# Designing a nanobody against YoeB

The target is the putative mRNA interferase YoeB.

Target sequence: MSQKTKLQNKKAATENAQVSFTTIGWEDFEHWRASDTKIHAEICRLIGECMRTPFEGLGKPEPLKGDLSGYWSRRITKEHRFVYYFSAGMLTVIACRYHY

Starting nanobody, numbered sequentially like the target: QVQLQESGGGLVQPGGSLRLSCAASGSIFSKNLMGWYRQTPGNQRELVATIDSDGLTFYADSLKGRFTISRENAENTVYLQMNSLKPEDTAIYYCKYFVRLRGGKTASYWGQGTQVTVSS

All structures here are computed, and each substitution's effect is inferred from a prediction rather than measured.

## Ser108 to Asp

In the binder's CDR3, Ser108 rests against the target's Asp67 and hydrogen-bonds to its backbone. What happens if it becomes aspartate?

The substitution is predicted to impair binding, and no reliable complex emerges. A negative charge beside another aspartate is probably repelled.

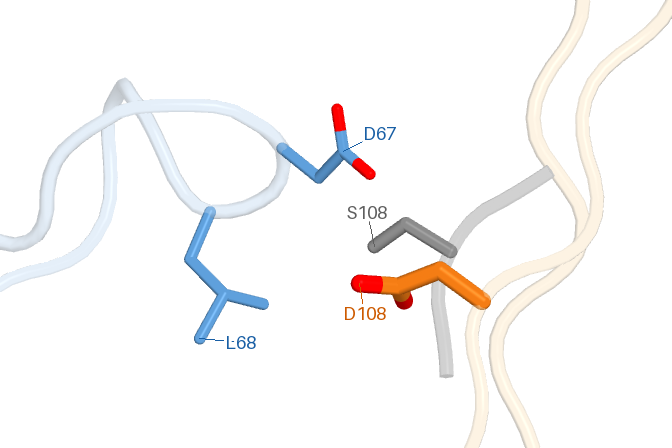
Ser108 to Asp near target Asp67 and Leu68, with the old side chain gray, the new one orange and target residues blue. Only one of the repeated predictions is pictured each time, with dashes for its possible hydrogen bonds; the discussion ignores those that don't recur across predictions.

## Asp52 to Glu

Asp52, in the binder's CDR2, touches the target's Thr22 and hydrogen-bonds to the side chain and backbone of its Thr23. Can glutamate do the same job?

The calculation disfavors it and leaves the binder's placement uncertain. The charge is unchanged, so the extra length may push the carboxylate past its partners.

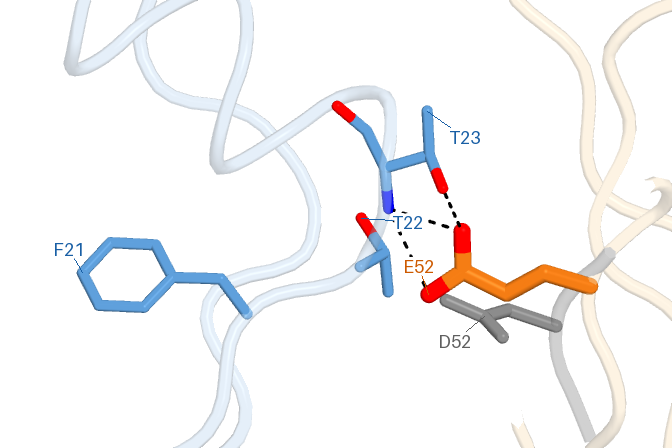
Asp52 to Glu near target Phe21, Thr22 and Thr23.

## Phe58 to Asn

The binder's Phe58, also in CDR2, lies against Met90 and Thr92 on a target strand. How does a small amide compare with the ring?

Asparagine is predicted to improve binding and is carried forward. It contacts the target's Tyr85 and Thr92, hydrogen-bonding to the latter, which phenylalanine's ring cannot do and which may explain the gain. Elsewhere, binder Trp110 gains a hydrogen bond to target Asp67, while binder Asp61 loses its backbone bond to target Ser87.

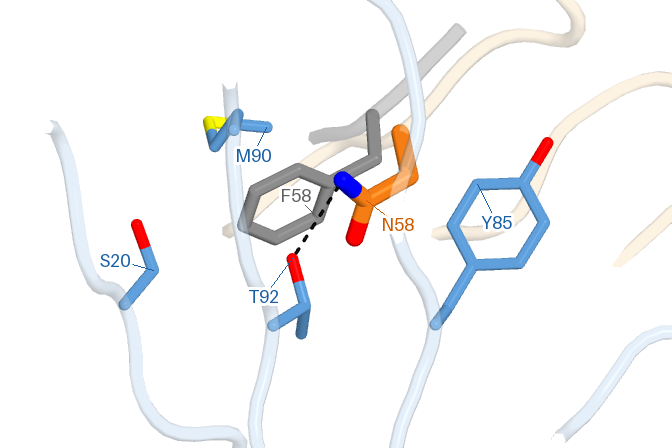
Phe58 to Asn near target Tyr85, Met90 and Thr92.

## Leu56 to His

In the best design so far, CDR2's Leu56 leans on the target's Ser20. Would histidine suit this spot?

This design is strongly disfavored, with no dependable binding arrangement. A flat, polar ring may fit the target strand less well than leucine's branched hydrocarbon.

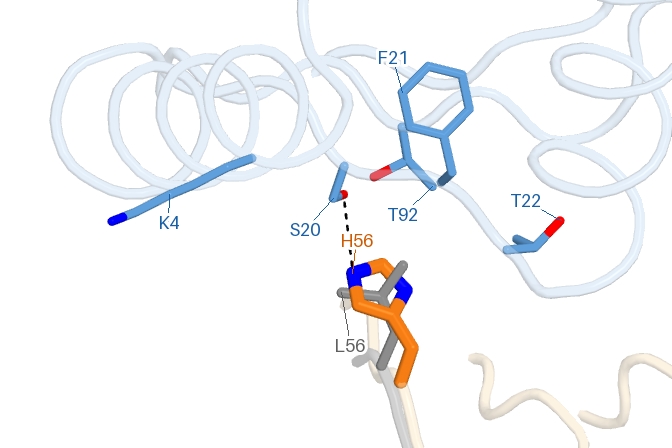
Leu56 to His near target Ser20, Phe21 and Thr22.

## Ser53 to Ala

The binder's Ser53, in CDR2, hydrogen-bonds to the target's Thr23. What follows if alanine takes away the hydroxyl?

Predicted binding is greatly impaired, and the complex cannot be modelled with confidence. Alanine's side chain cannot hydrogen-bond, suggesting that this polar link helps seat the loop.

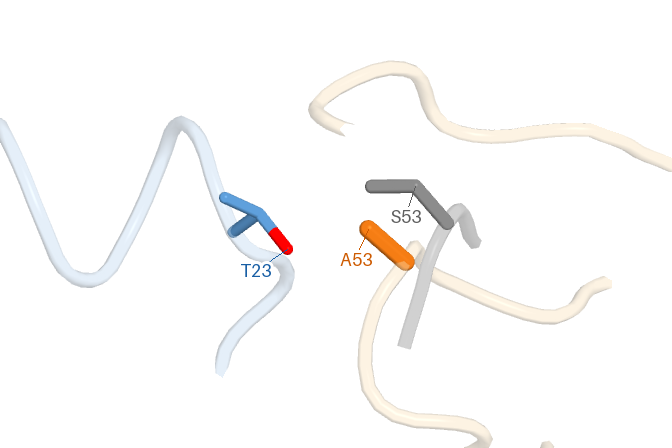
Ser53 to Ala near target Thr23.

## Ser53 to Gln

Glutamine is longer than serine and also polar. How does it fare in place of binder Ser53, opposite the target's Thr23?

It is disfavored, though less severely than alanine. Gln53 keeps a hydrogen bond to the threonine and also presses against it. The position seems to want a hydrogen-bonding group, preferably on a short side chain.

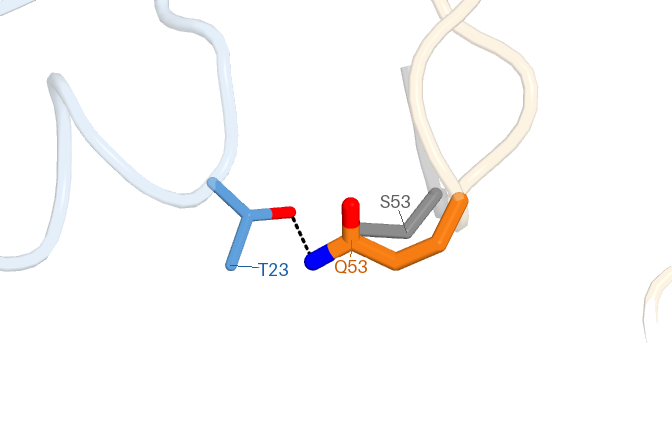
Ser53 to Gln near target Thr23.

## Asp52 to Glu alongside Asn58

Binder Asp52 still contacts the target's Thr22 and hydrogen-bonds to its Thr23. Does glutamate behave differently now that the binder carries Asn58?

Here it is predicted to impair binding severely, again without a trustworthy complex. Both backgrounds point to a need for aspartate's shorter reach.

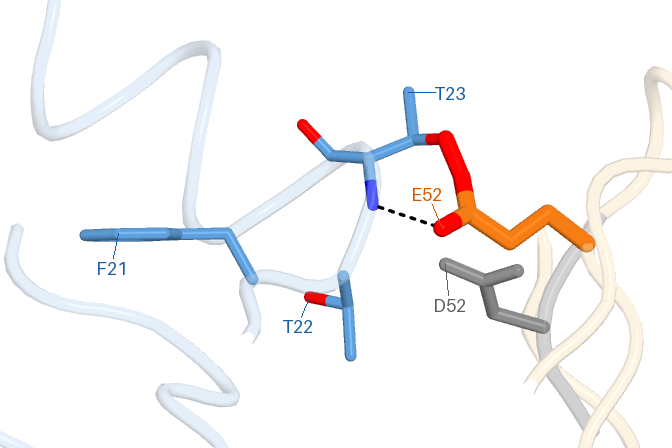
Asp52 to Glu near target Phe21, Thr22 and Thr23.

## Arg100 to Leu

CDR3's Arg100 forms a salt bridge with the target's Asp28, hydrogen-bonds to the backbone of its Arg97 and lies against its Tyr98. What does leucine make of this site?

The calculation heavily disfavors it. The binder sits differently, with Leu100 against the target's Tyr100. Leucine offers neither charge nor side-chain hydrogen bonds, so the loop has probably lost an anchor.

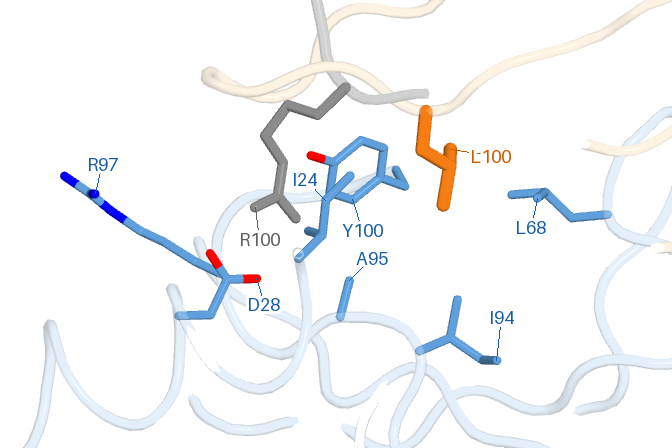
Arg100 to Leu near target Asp28, Arg97 and Tyr100.

## Leu33 to Arg

In CDR1, the binder's Leu33 nestles against the target's Thr22 and Ile94. How does arginine fit there?

A large loss of binding is predicted, and no convincing complex forms. A long, charged side chain is likely a poor match for this largely nonpolar contact.

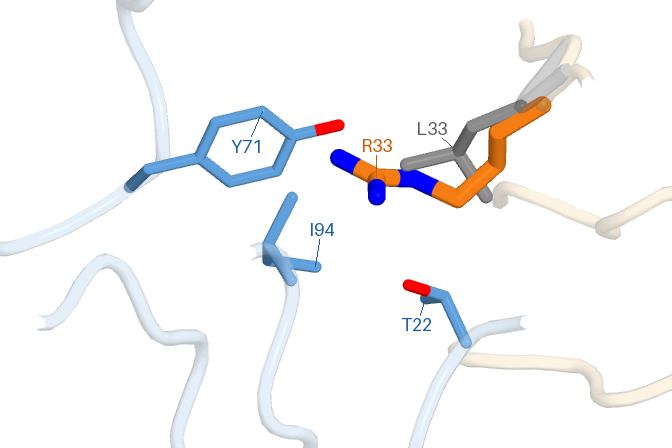
Leu33 to Arg, laid onto the earlier design's pose, near target Thr22, Tyr71 and Ile94.

## Gly104 to Leu

Gly104, in the binder's CDR3, only grazes the target's Tyr98. What is the effect of giving it a leucine side chain?

The design is sharply disfavored, and its docking becomes uncertain. The loop may need glycine's backbone freedom, or may lack room for leucine.

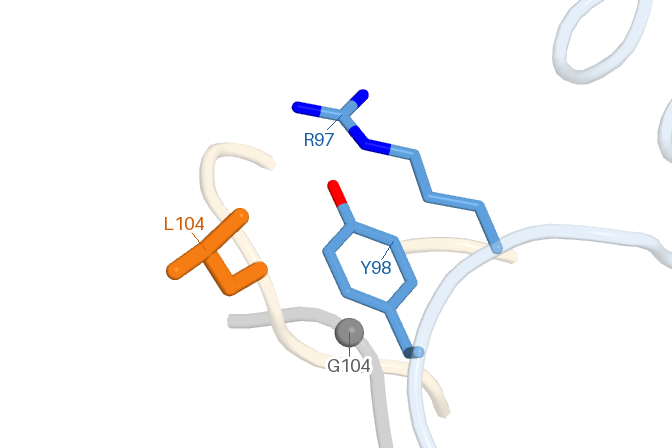
Gly104 to Leu near target Arg97 and Tyr98.

## Gly104 to Pro

Proline is compact and rigid. How does it serve in place of binder Gly104, at the edge of the target's Tyr98?

It is predicted to impair binding, though less than leucine. Pro104 does settle against the tyrosine, so added contact alone is not enough. Both results fit a loop that prefers glycine's flexibility and small size.

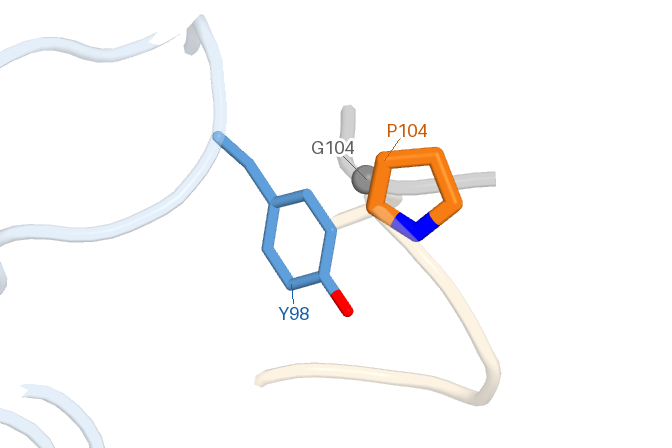
Gly104 to Pro near target Tyr98.

## Phe98 to His

CDR3's Phe98 sits against the target's Ile24, Leu68 and Ile94. Can histidine's ring stand in for it?

The calculation disfavors the exchange. His98 only brushes the target's Leu68. Binder Leu33 gains contact with target Tyr71, but binder Ser53 loses its hydrogen bond to target Thr23. A polar ring probably suits this greasy patch poorly.

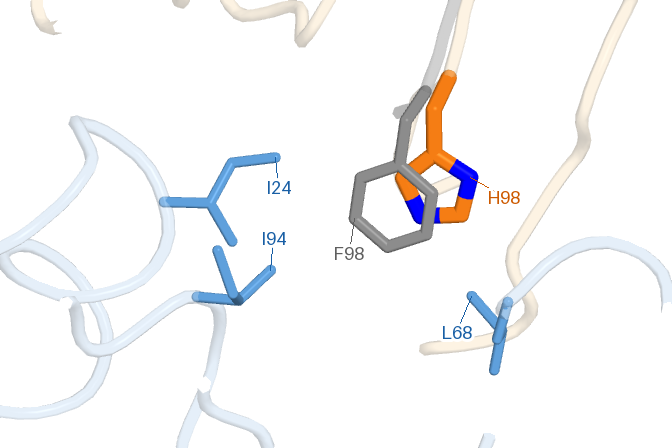
Phe98 to His near target Ile24, Leu68 and Ile94.

## Thr106 to Leu

The binder's Thr106, in CDR3, makes only glancing contact with the target's Leu68 and Tyr100. What changes with leucine?

Binding is predicted to improve greatly, and Leu106 joins Asn58 in the best design so far. It rests on the target's Ala95 and Tyr100, apparently reaching nonpolar surface that threonine cannot cover. Meanwhile, binder Asp54 gains contact with target Thr23, and binder Phe98 loses contact with target Ile24.

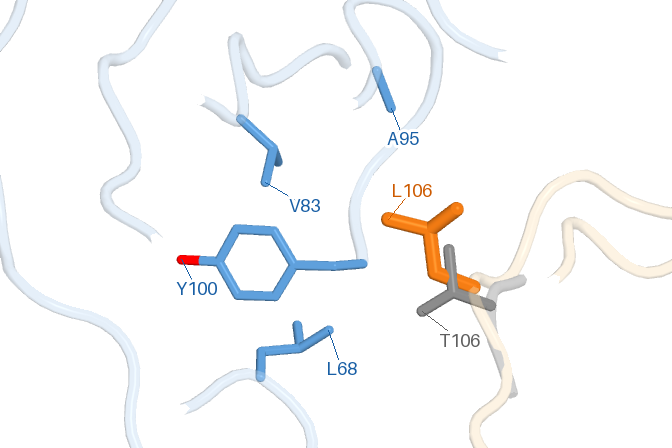
Thr106 to Leu near target Leu68, Ala95 and Tyr100.

## Phe98 to Leu

With Leu106 in place, binder Phe98 contacts the target's Leu68 and Ile94. How does a smaller, nonaromatic hydrocarbon compare?

Leucine is favored by the calculation and is kept. It touches the target's Ile24, Leu68, Tyr71 and Ile94 only lightly, so the contacts do not explain the gain. Together with the histidine result, this suggests that nonpolar character matters more than a ring.

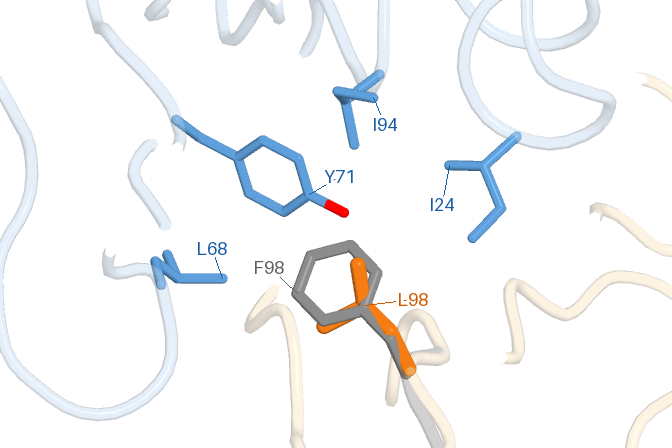
Phe98 to Leu near target Ile24, Leu68, Tyr71 and Ile94.

## Leu106 to Val

Binder Leu106 now lies mainly against the target's Ala95. What happens with the shorter valine?

Predicted binding falls steeply. Val106 merely skims the target's Leu68 and Ala95. Binder Lys31 gains a salt bridge with target Glu27, and binder Asp54 trades packing for a hydrogen bond at target Thr23, but these do not compensate. Valine is shaped like threonine, so leucine's reach seems to be what counts.

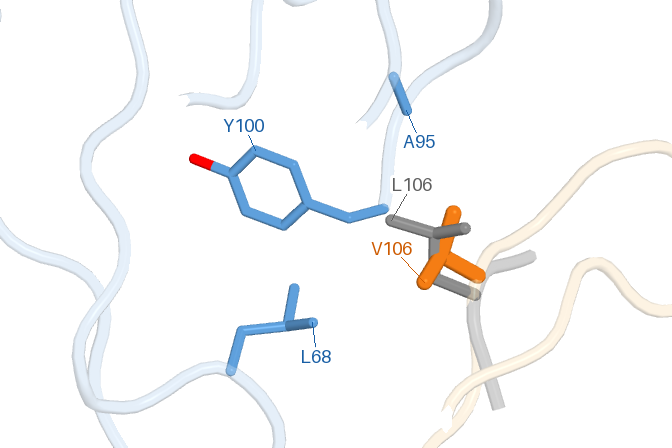
Leu106 to Val near target Leu68, Ala95 and Tyr100.

## Asn58 to Tyr

Binder Asn58 contacts the target's Tyr85 and hydrogen-bonds to its Thr92. What about tyrosine, which combines a ring with a hydroxyl?

The substitution is predicted to impair binding. Tyr58 lies against the target's Tyr85 and Ser87, without the bond to Thr92. Binder Leu33 and Leu106 also lose contact with target Ile94 and Ala95, respectively. Like phenylalanine, tyrosine may be too bulky and unable to make asparagine's short-range bond.

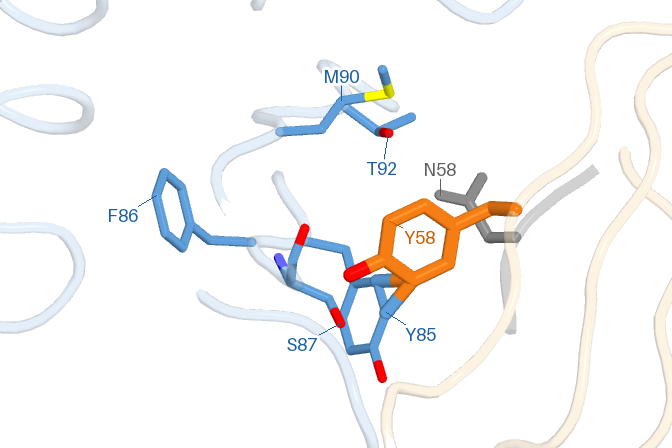
Asn58 to Tyr near target Tyr85, Ser87 and Thr92.

## Arg100 to Tyr

Binder Arg100 still pairs with the target's Asp28 and contacts its Arg97 backbone and Tyr98. Can tyrosine take over these roles?

The calculation strongly disfavors it. The new tyrosine hydrogen-bonds to the target's Asp28 and Arg97 backbone and touches its Ile24 and Tyr98, but forms no salt bridge. Polar contacts rearrange around target Thr23 and Glu27, and binder Leu106 leaves target Ala95. Since leucine also fares badly here, the positive charge appears important.

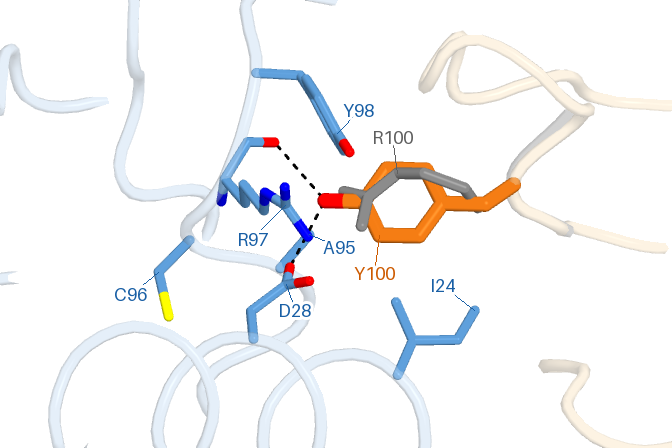
Arg100 to Tyr near target Ile24, Asp28, Arg97 and Tyr98.

## Ser108 to Phe

Binder Ser108 retains its hydrogen bond to the backbone of the target's Asp67. How does a large nonpolar ring do instead?

It is predicted to impair binding markedly. Phe108 lies against the target's Asp67 and Leu68 but loses the hydrogen bond, and binder Leu106 comes away from target Ala95. New polar contacts at target Thr23 and Glu27 do not offset this. With aspartate also disfavored, a small, neutral hydrogen-bond donor seems to fit best.

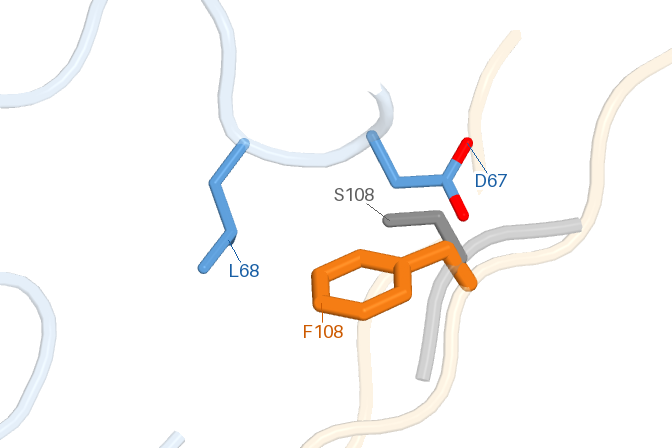
Ser108 to Phe near target Asp67 and Leu68.

## The resulting nanobody

The best design overall carries Phe58 to Asn, Phe98 to Leu and Thr106 to Leu. Its complex is modelled with confidence, and it is predicted to bind far better than the starting nanobody.

Final sequence: QVQLQESGGGLVQPGGSLRLSCAASGSIFSKNLMGWYRQTPGNQRELVATIDSDGLTNYADSLKGRFTISRENAENTVYLQMNSLKPEDTAIYYCKYLVRLRGGKLASYWGQGTQVTVSS

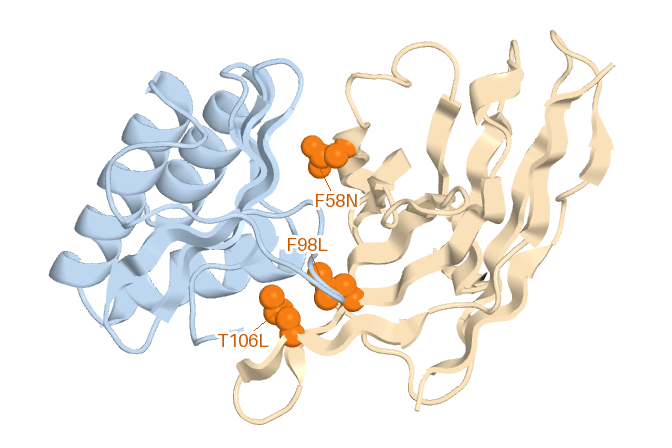
The whole final complex, with the target pale blue, the binder pale orange and the side chains that differ from the start as orange spheres.

## What YoeB wants from a binder

The predictions favor short polar side chains at the hydrogen-bonding sites: binder Asp52 and Ser53 at target Thr23, binder Asn58 at target Thr92, and binder Ser108 at the backbone of target Asp67. They also favor binder Arg100, whose positive charge pairs with target Asp28.

Leucine is preferred at the packing sites. Binder Leu33 meets target Thr22 and Ile94, Leu56 meets target Ser20 and Thr22, Leu98 sits loosely by the patch around target Leu68, and Leu106 reaches target Ala95.

In the binder, the calculations advise against lengthening residues 52 or 53, removing the hydroxyl at 53, shortening 106, neutralizing 100 or replacing Gly104. They also disfavor rings at 58, charge or bulk at 108, and polar or charged side chains at 33, 56 and 98.